# A Nanobody Against a DUF427 Domain-Containing Protein: Substitutions at the Interface

The target is a DUF427 domain-containing protein from Pseudomonadota, and the binder is a nanobody, numbered sequentially along its chain.

Target: MSKSPGHQQWPEHKVQEQHLDQRVQVEINDEVVTESNDVIKVDEDHCPSRYYFPRSDVRMDKLEQSPATTKCPFKGAAHYYHLNLGDKKFEDAVWTYEEPYEEHRELKDRLAFYDDKFPDIHIELGYQE

Starting nanobody: QVQLVESGGGLVQAGGSLRLSCAASGSISSFNSLGWYRQAPGKQRELVAVILLGRYTEYADSVEGRSTISSDNAKNTVYLQLSSLKPEDTAVYYCNALSKPSYAVVGADDYWGQGTQVTVSS

Here is the predicted structure of the unmutated complex.
């Protein structure tokens, strides 16, 4: 498995993936927008934990594609969605890696929510299998 | 809301040097990406240099070896030192901050400054 460009240059930086056994729920202003028992938790040095949901478990009808893109040297190019919930719009609140680097290939097409930027987004860990 | 104000641009002879400053209205220690970008007339904005996670620096190939990005958390300021300047470095330079350890490619900007013009004469 080849290392990402970032990990080749800074091998001490850790990005760890863990498939959770728990059910994870994303709630925004008392509305559940996703619930999944197939979540990958990512713990990256100096970063908050991120939770990556399969698209099949996410209300894709609430997502509007954004032209925004960013590049992470460890995970690849991220594409963004706006999240529309009633009359509220959370701009660039959801991201995905469509072509992550090989070492993070399990994140491909999964969606993550920007809960540290948007306090109204709550990620709750709940049920155990 | 953090405001970013760039300074230090101006007219300089080819081969010369400049130090650009980006003063933030609030703490920069909470951002996992602090970067400098530039946009020449008729071109898209492009990365020049970025500090990720307060420690990992990355430079565009066009400035590799002749630029240094740094930050001073006590002054809430990000710096870009450019040397061996070329006419091709003529552009408006923008500073940017992101909460993710990533650099902006298109449109994904939480915080941008107004820009500072750098003009390099032959």
């Amino acid at each position: 498995m080849s290392k990402s460009p970032g990990h080749q240059q800074w091998p001490e930086h850790k990005v760890q993936e863990q498939h959770l056994d728990q059910r994870v729920q994303v709630e925004i202003n008392d509305e559940v927008v996703t619930e999944s028992n197939d979540v990958i938790k990512v713990d990256e040095d100096h970063c908050p934990s991120r939770y990556y949901f399969p698209r099949s478990d996410v209300r894709m009808d609430k997502l509007e594609q954004s032209p925004a893109t960013t590049k992470c040297p460890f995970k690849g190019a991220a594409h963004y969605y706006h999240l529309n919930l009633g009359d509220k719009k959370f701009e660039d609140a959801v991201w995905t890696y469509e072509e992550p680097y090989e070492e993070h290939r399990e994140l491909k097409d999964r969606l993550a929510f920007y809960d540290d930027k948007f306090p109204d987004i709550h990620i709750e860990l709940g049920y155990q299998e | 809301q953090v405001q970013l104000v760039e300074s230090g641009g101006g007219l300089v002879q080819a081969g010369g040097s400049l130090r650009l400053s980006c003063a933030a209205s609030g703490s920069i220690s909470s951002f996992n990406s602090l970067g400098w970008y530039r946009q020449a007339p008729g071109k898209q904005r492009e990365l020049v240099a970025v500090i990720l996670l307060g420690r990992y620096t990355e430079y565009a190939d066009s400035v590799e070896g002749r630029s240094t990005i740094s930050s001073d958390n006590a002054k809430n300021t990000v710096y870009l030192q450019l040397s061996s300047l070329k006419p091709e470095d003529t552009a408006v330079y923008y500073c940017n901050a992101l909460s993710k350890p990533s650099y902006a490619v298109v449109g994904a900007d939480d915080y941008w400054g107004q820009g500072t013009q750098v003009t390099v004469s032959s």

The structures and outcomes below are all computed by a structure prediction model, and none has been checked by experiment.

1. The first round made the substitution V105Y in the third binding loop (CDR3) of the starting design, which served as the reference. Val105 had paired backbone to backbone with target Thr69 and packed against Thr69 and Thr70. In the presence of V105Y, binding to the target was predicted to be diminished, and the reference stood. Tyr105 made no lasting contact, and two neighbors also lost contacts: Ser102 with Cys72, and the backbone of Val106 with Thr69. Tyrosine's bulk was probably hard to fit beside this target strand.

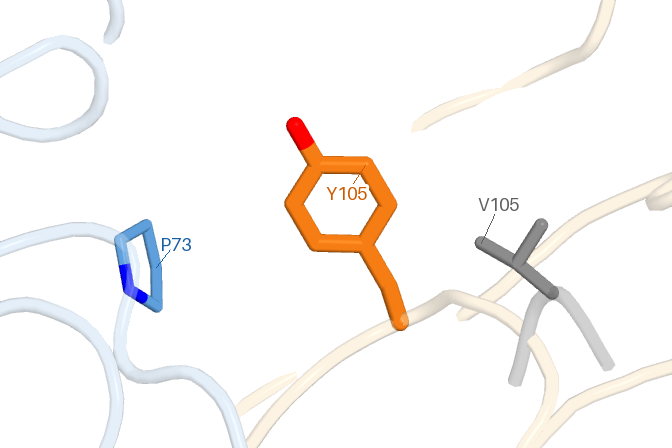
V105Y, with the old side chain in gray, the new one in orange and target Pro73 in blue; the old binder is laid onto the new pose. Each close-up shows one of several predicted models, with close polar atoms joined by dashes; the description keeps to bonds found in a majority of the models.

2. The next substitution was K100W, also in CDR3. Lys100 had hydrogen-bonded to target Tyr80 and packed against Trp95 and Tyr114. K100W yielded a binder predicted to grip the target far less firmly than the reference, which was kept. Trp100 still packed on Tyr114 but lost both Tyr80 and Trp95. The likely cost was the polar contact, which the larger, mostly nonpolar side chain did not replace.

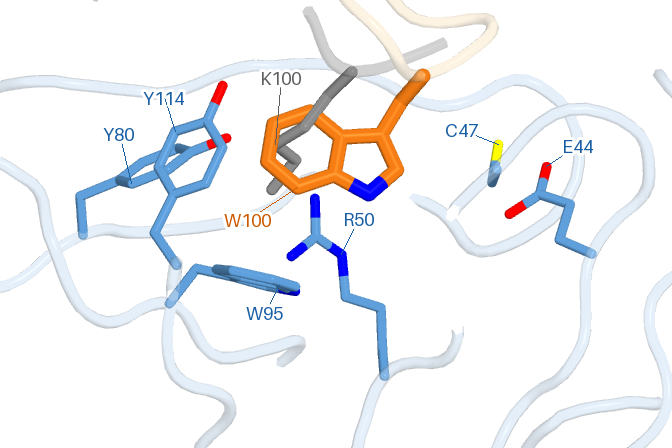
K100W beside target residues Glu44, Cys47, Arg50, Tyr80, Trp95 and Tyr114.

3. Y56S changed the second binding loop (CDR2). Tyr56 had packed against target Trp10, His13 and Phe74 and hydrogen-bonded to Glu12 and His13. The forecast for Y56S on the target was a probable impairment, and a large one; the reference was unchanged. The model did not settle on a placement for this variant, so no new contacts can be read. Serine is small and has no aromatic ring, so it probably could not fill the space tyrosine had occupied.

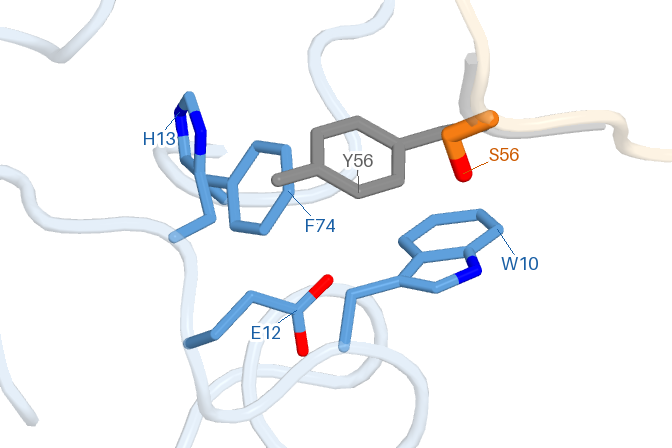
Y56S, laid onto the earlier design's pose, with target residues Trp10, Glu12, His13 and Phe74.

4. P101E replaced a CDR3 proline whose one listed contact was packing against target Cys47. In the presence of P101E, binding to the target was predicted to be enhanced, and the substitution was carried forward into a new reference. Glu101 formed a salt bridge with Lys75 and packed against Glu44, Cys47 and Cys72, while Leu53 in CDR2 gained contacts with His46 and Cys47. The attraction to Lys75 probably outweighed the nearby like charge of Glu44.

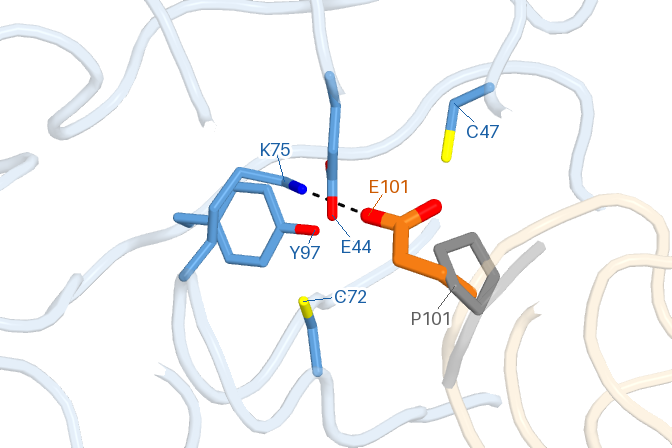
P101E with target residues Glu44, Cys47, Cys72, Lys75 and Tyr97.

5. E101W tested the same position again, removing the glutamate that had bridged to Lys75 and packed on Glu44, Cys47 and Cys72. E101W yielded a binder predicted to grip the target far less firmly than the reference, which stayed in place. Trp101 kept the three packing contacts and added Pro73 and Phe74, and Asp109 gained a salt bridge with Lys117. More contact did not mean a better prediction here; the loss of the charge pairing with Lys75 is a plausible reason.

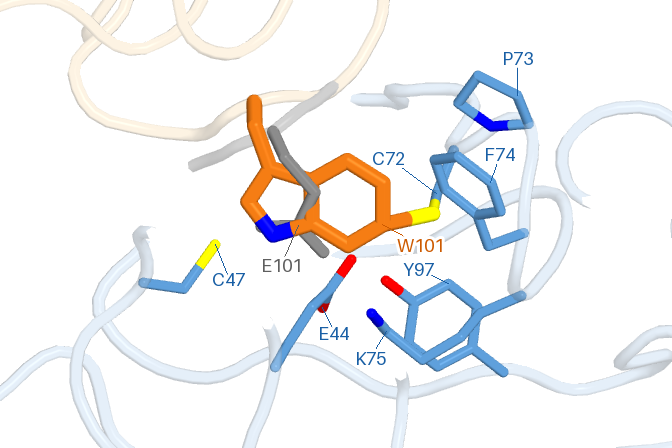
E101W with target residues Glu44, Cys47, Cys72, Pro73, Phe74, Lys75 and Tyr97.

6. Three CDR3 substitutions came together: E101Y, S102N and G107W. Glu101 had the contacts just described, Ser102 packed on target Cys72, and Gly107 lay only near Ala68. The forecast for the trio on the target was a probable impairment, again large, and the reference was retained. The binder shifted on the target. Tyr101 and Trp107 made only slight contacts, Asn102 moved to Tyr114, and Lys100 lost its packing on Trp95 and Tyr114. The loss of glutamate's charge may have contributed, but the three effects cannot be separated.

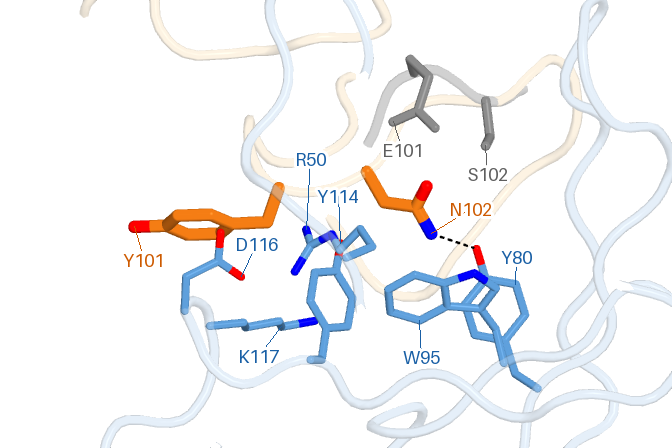
E101Y and S102N with target residues Arg50, Tyr80, Trp95, Tyr114, Asp116 and Lys117; the old binder is laid onto the new pose.

7. R55N altered CDR2, where Arg55 had hydrogen-bonded to and packed against target His46. In the presence of R55N, binding to the target was predicted to be greatly diminished, and the reference did not change. No reliable placement emerged, so the contacts of Asn55 are unknown. Asparagine is shorter and uncharged, and either loss could have mattered.

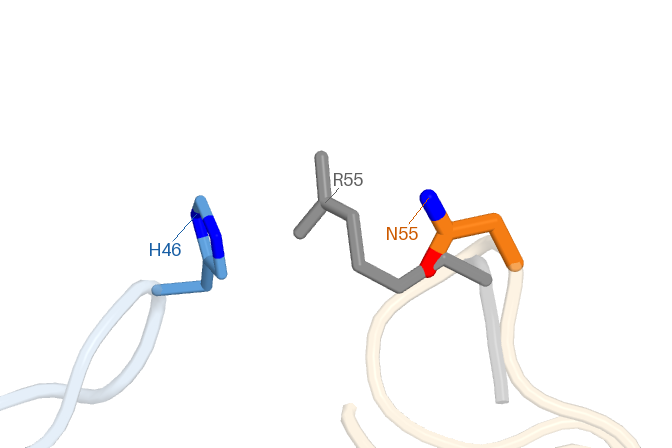
R55N, laid onto the earlier design's pose, with target His46.

8. L52F, K100H and D109G were made together. Leu52 had packed on target Pro73; Lys100 had bonded to Tyr80 and packed on Trp95 and Tyr114; Asp109 had sat near the like-charged Glu91 and Asp92, with a backbone hydrogen bond to Lys117. The combination yielded a binder predicted to grip the target more firmly than the reference, and all three substitutions were carried forward. Phe52 reached Phe74 as well as Pro73. His100 kept its predecessor's contacts and added a backbone hydrogen bond to Tyr114. Gly109 made no steady contact, and Glu101 gained a salt bridge with Arg50. Added aromatic contact and reduced charge repulsion are both plausible causes, but the round does not divide the credit.

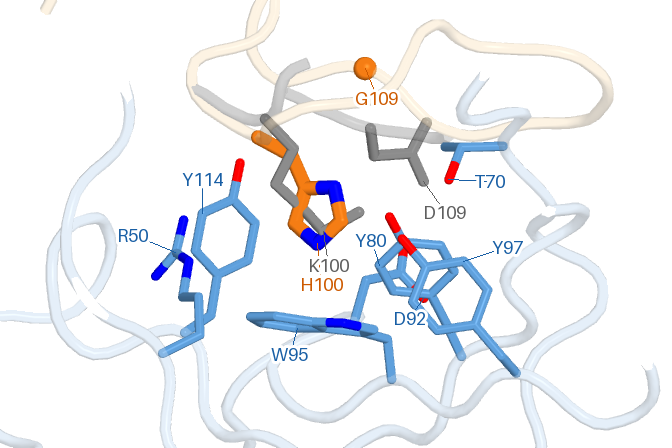
K100H and D109G with target residues Arg50, Thr70, Tyr80, Asp92, Trp95, Tyr97 and Tyr114.

9. L53T, E58D and D110N followed. Leu53 had packed on target Cys47, Glu58 on Trp10, and Asp110 had formed a salt bridge with Lys117. The forecast for this trio on the target was a probable impairment, and the reference stood. Thr53 packed on His46 instead, Asp58 lost steady contact, and Asn110 only grazed Tyr114 and Lys117. Tyr56 also lost its contacts with His13 and Phe74. Asparagine's lack of charge accounts for the missing salt bridge, though not necessarily for the whole result.

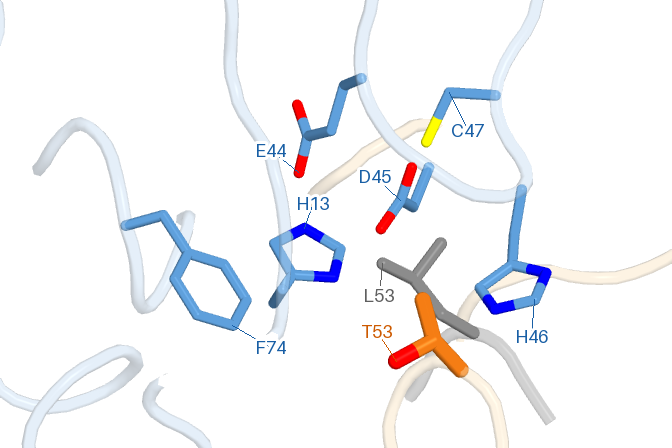
L53T with target residues His13, Glu44, Asp45, His46, Cys47 and Phe74.

10. Y103P came next, in CDR3. Tyr103 had paired backbone to backbone with target Lys71 and packed on Lys71 and Pro73. In the presence of Y103P, binding to the target was predicted to be greatly diminished, leaving the reference as it was. The model gave no dependable placement. Proline lacks the backbone N–H of other residues and has a rigid ring, so it probably disturbed the pairing with the target strand.

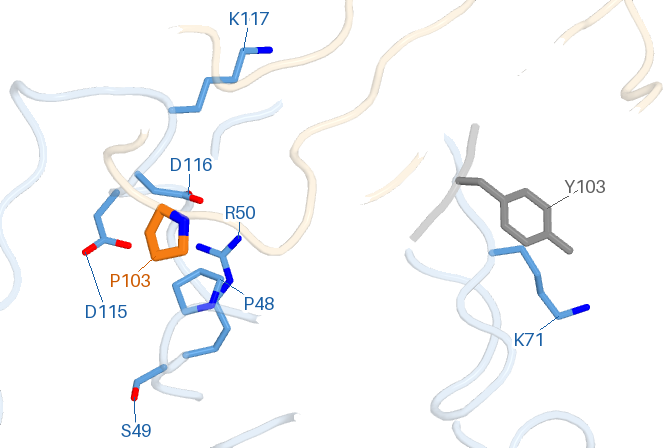
Y103P, laid onto the earlier design's pose, with target residues Pro48, Ser49, Arg50, Lys71, Asp115, Asp116 and Lys117.

11. L53I, Y103H and V106L were combined. Leu53 had packed on target Cys47, Tyr103 had the contacts given above, and Val106 had made backbone hydrogen bonds to Thr69. The trio yielded a binder predicted to grip the target far less firmly than the reference, which was kept. The binder shifted. Ile53 packed on Trp10 and His46, His103 bonded to Thr70 and Tyr80, and Leu106 made only slight contact. New side-chain bonds probably did not make up for the lost backbone pairing, though no single substitution can be blamed.

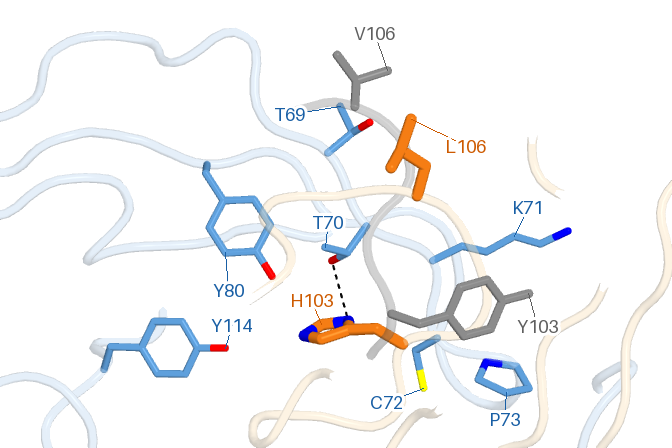
Y103H and V106L with target residues Thr69, Thr70, Lys71, Cys72, Pro73, Tyr80 and Tyr114.

12. F52V, L98Q and A104N were tried together. Phe52 had packed on target Pro73 and Phe74, while Leu98 and Ala104 had only brushed the target, Leu98 at Thr70 and Tyr114, Ala104 at Thr69 and Thr70. The forecast for them on the target was a probable impairment, and the reference was unchanged. Val52 kept Pro73 but lost Phe74, as expected of a smaller side chain without a ring. Gln98 and Asn104 still made only slight contact. Tyr56 exchanged Trp10 and His13 for Gly6. The shares of the three remain unknown.

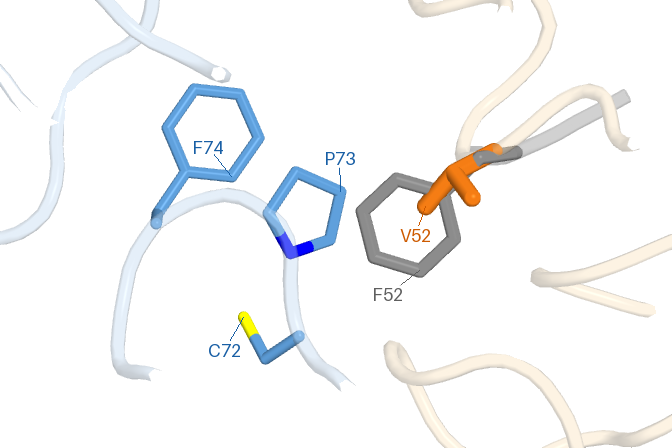
F52V with target residues Cys72, Pro73 and Phe74.

13. L98F changed the same CDR3 leucine alone. In the presence of L98F, binding to the target was predicted to be enhanced, and the substitution was carried forward. Phe98 packed on Thr70, where leucine had made only slight contact, probably because its larger ring offered more nonpolar surface. In CDR2, Leu53 and Arg55 gained packing on Trp10, while Tyr56 again exchanged Trp10 and His13 for Gly6. The previous round had shown the same CDR2 changes, so they do not by themselves explain the gain.

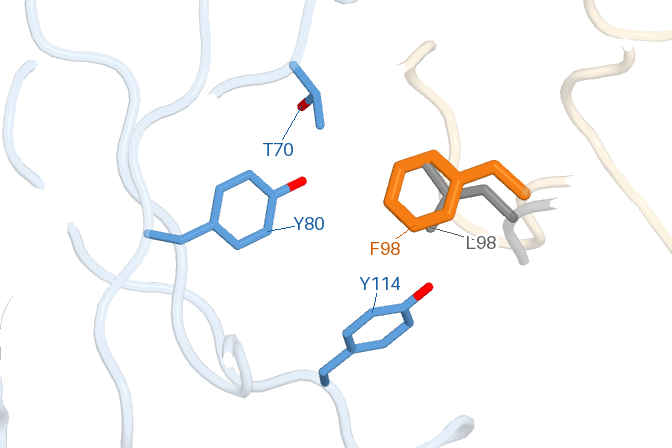
L98F with target residues Thr70, Tyr80 and Tyr114.

14. R55K returned to CDR2, where Arg55 now packed on target Trp10 and formed a salt bridge with Glu12. R55K yielded a binder predicted to grip the target about as firmly as the reference, which was retained. Lys55 kept the packing on Trp10, but no salt bridge was seen. The retained positive charge near Glu12 may explain why so little changed.

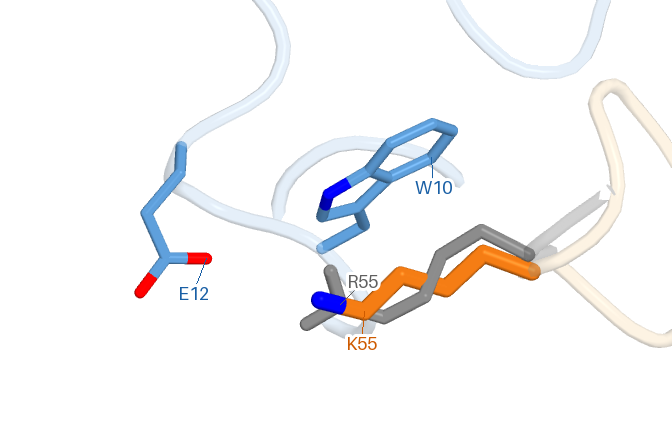
R55K with target residues Trp10 and Glu12.

15. H100G, E101P and V106T came together. His100 had packed on target Trp95 and Tyr114 with a backbone bond to Tyr114; Glu101 had bridged to Arg50 and packed on it and Cys47; Val106 had its backbone bonds to Thr69. The forecast for the trio on the target was a probable impairment, a large one, and the reference stood. Gly100 kept only the backbone bond, and Pro101 packed on Trp95 without a salt bridge. Thr106 added hydrogen bonds at Pro67 and Thr69, which did not rescue the prediction. The lost ring and lost charge are likely contributors, in unknown proportion.

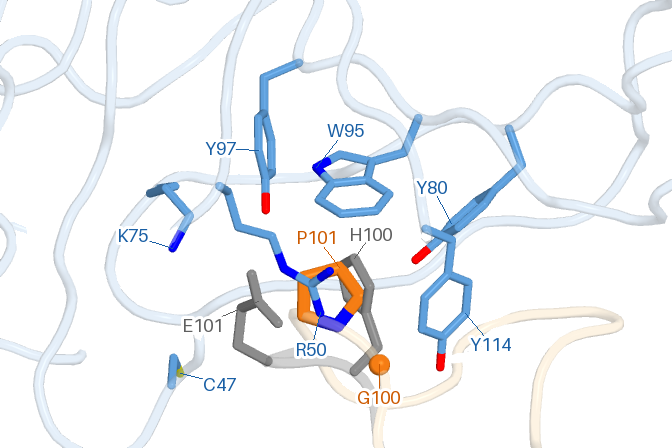
E101P and H100G with target residues Cys47, Arg50, Lys75, Tyr80, Trp95, Tyr97 and Tyr114.

16. F52L, F98L and E101D were combined. Phe52 had packed on target Pro73 and Phe74, Phe98 on Thr70, and Glu101 had bridged to Arg50. In the presence of all three, binding to the target was predicted to be greatly diminished, and the reference was kept. Leu52 lost Phe74, and Leu98 fell back to slight contact. Asp101 bridged to Lys75 instead of Arg50, and Arg55 lost its salt bridge with Glu12. The smaller, nonaromatic side chains at 52 and 98 probably gave up useful contact, but the effect of the shorter acid cannot be isolated.

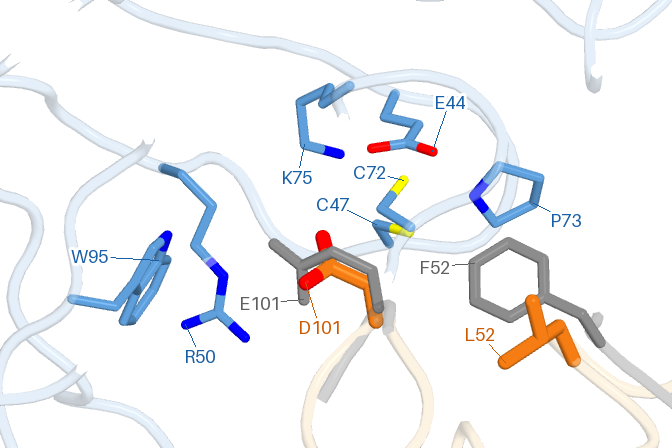
E101D and F52L with target residues Glu44, Cys47, Arg50, Cys72, Pro73, Lys75 and Trp95.

17. V106I changed the CDR3 valine whose backbone had bonded to target Thr69. V106I yielded a binder predicted to grip the target just as firmly as the reference, which remained in place. Ile106 kept the backbone-to-backbone pairing, though one further backbone bond was no longer seen. Isoleucine is close to valine in size and character, which fits the small effect.

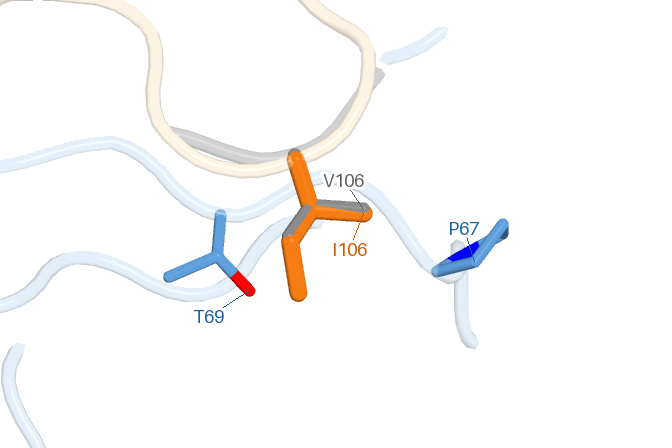
V106I with target residues Pro67 and Thr69.

The best design overall was the reference left standing after round 13. It carried L52F, L98F, K100H, P101E and D109G, and was predicted to bind far more strongly than the starting nanobody.

Final nanobody: QVQLVESGGGLVQAGGSLRLSCAASGSISSFNSLGWYRQAPGKQRELVAVIFLGRYTEYADSVEGRSTISSDNAKNTVYLQLSSLKPEDTAVYYCNAFSHESYAVVGAGDYWGQGTQVTVSS

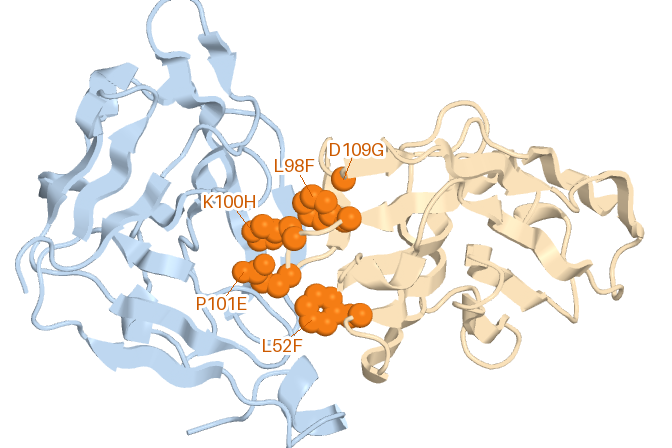
The whole final complex, with the target in pale blue, the binder in pale orange and the side chains that differ from the start as orange spheres.

**What this target wants from a binder**

The predictions favor an acid at position 101, near target Arg50 and Lys75. Glutamate did best there; tryptophan did much worse alone, while tyrosine, proline and aspartate appeared only in losing combinations. Position 55 favors a positive charge near Glu12 and His46, from either arginine or lysine, and asparagine should be avoided. Tyrosine at 56 should not be cut down to serine.

Phenylalanine is favored at 98, against Thr70. It also looks suitable at 52, against Pro73 and Phe74, although that position was never tested alone. Histidine at 100 suits the pocket of Tyr80, Trp95 and Tyr114, again with shared credit; tryptophan does not.

Along target residues Thr69 to Lys71, the binder's backbone pairing deserves protection. That favors valine over tyrosine at 105, valine or isoleucine at 106, and no proline at 103. Asp110, which pairs with Lys117, is best left alone, though its replacement was tried only in company. Above all, extra contacts are no substitute for well-placed charge: the tryptophan at 101 touched more of the target and was still predicted to bind far less well.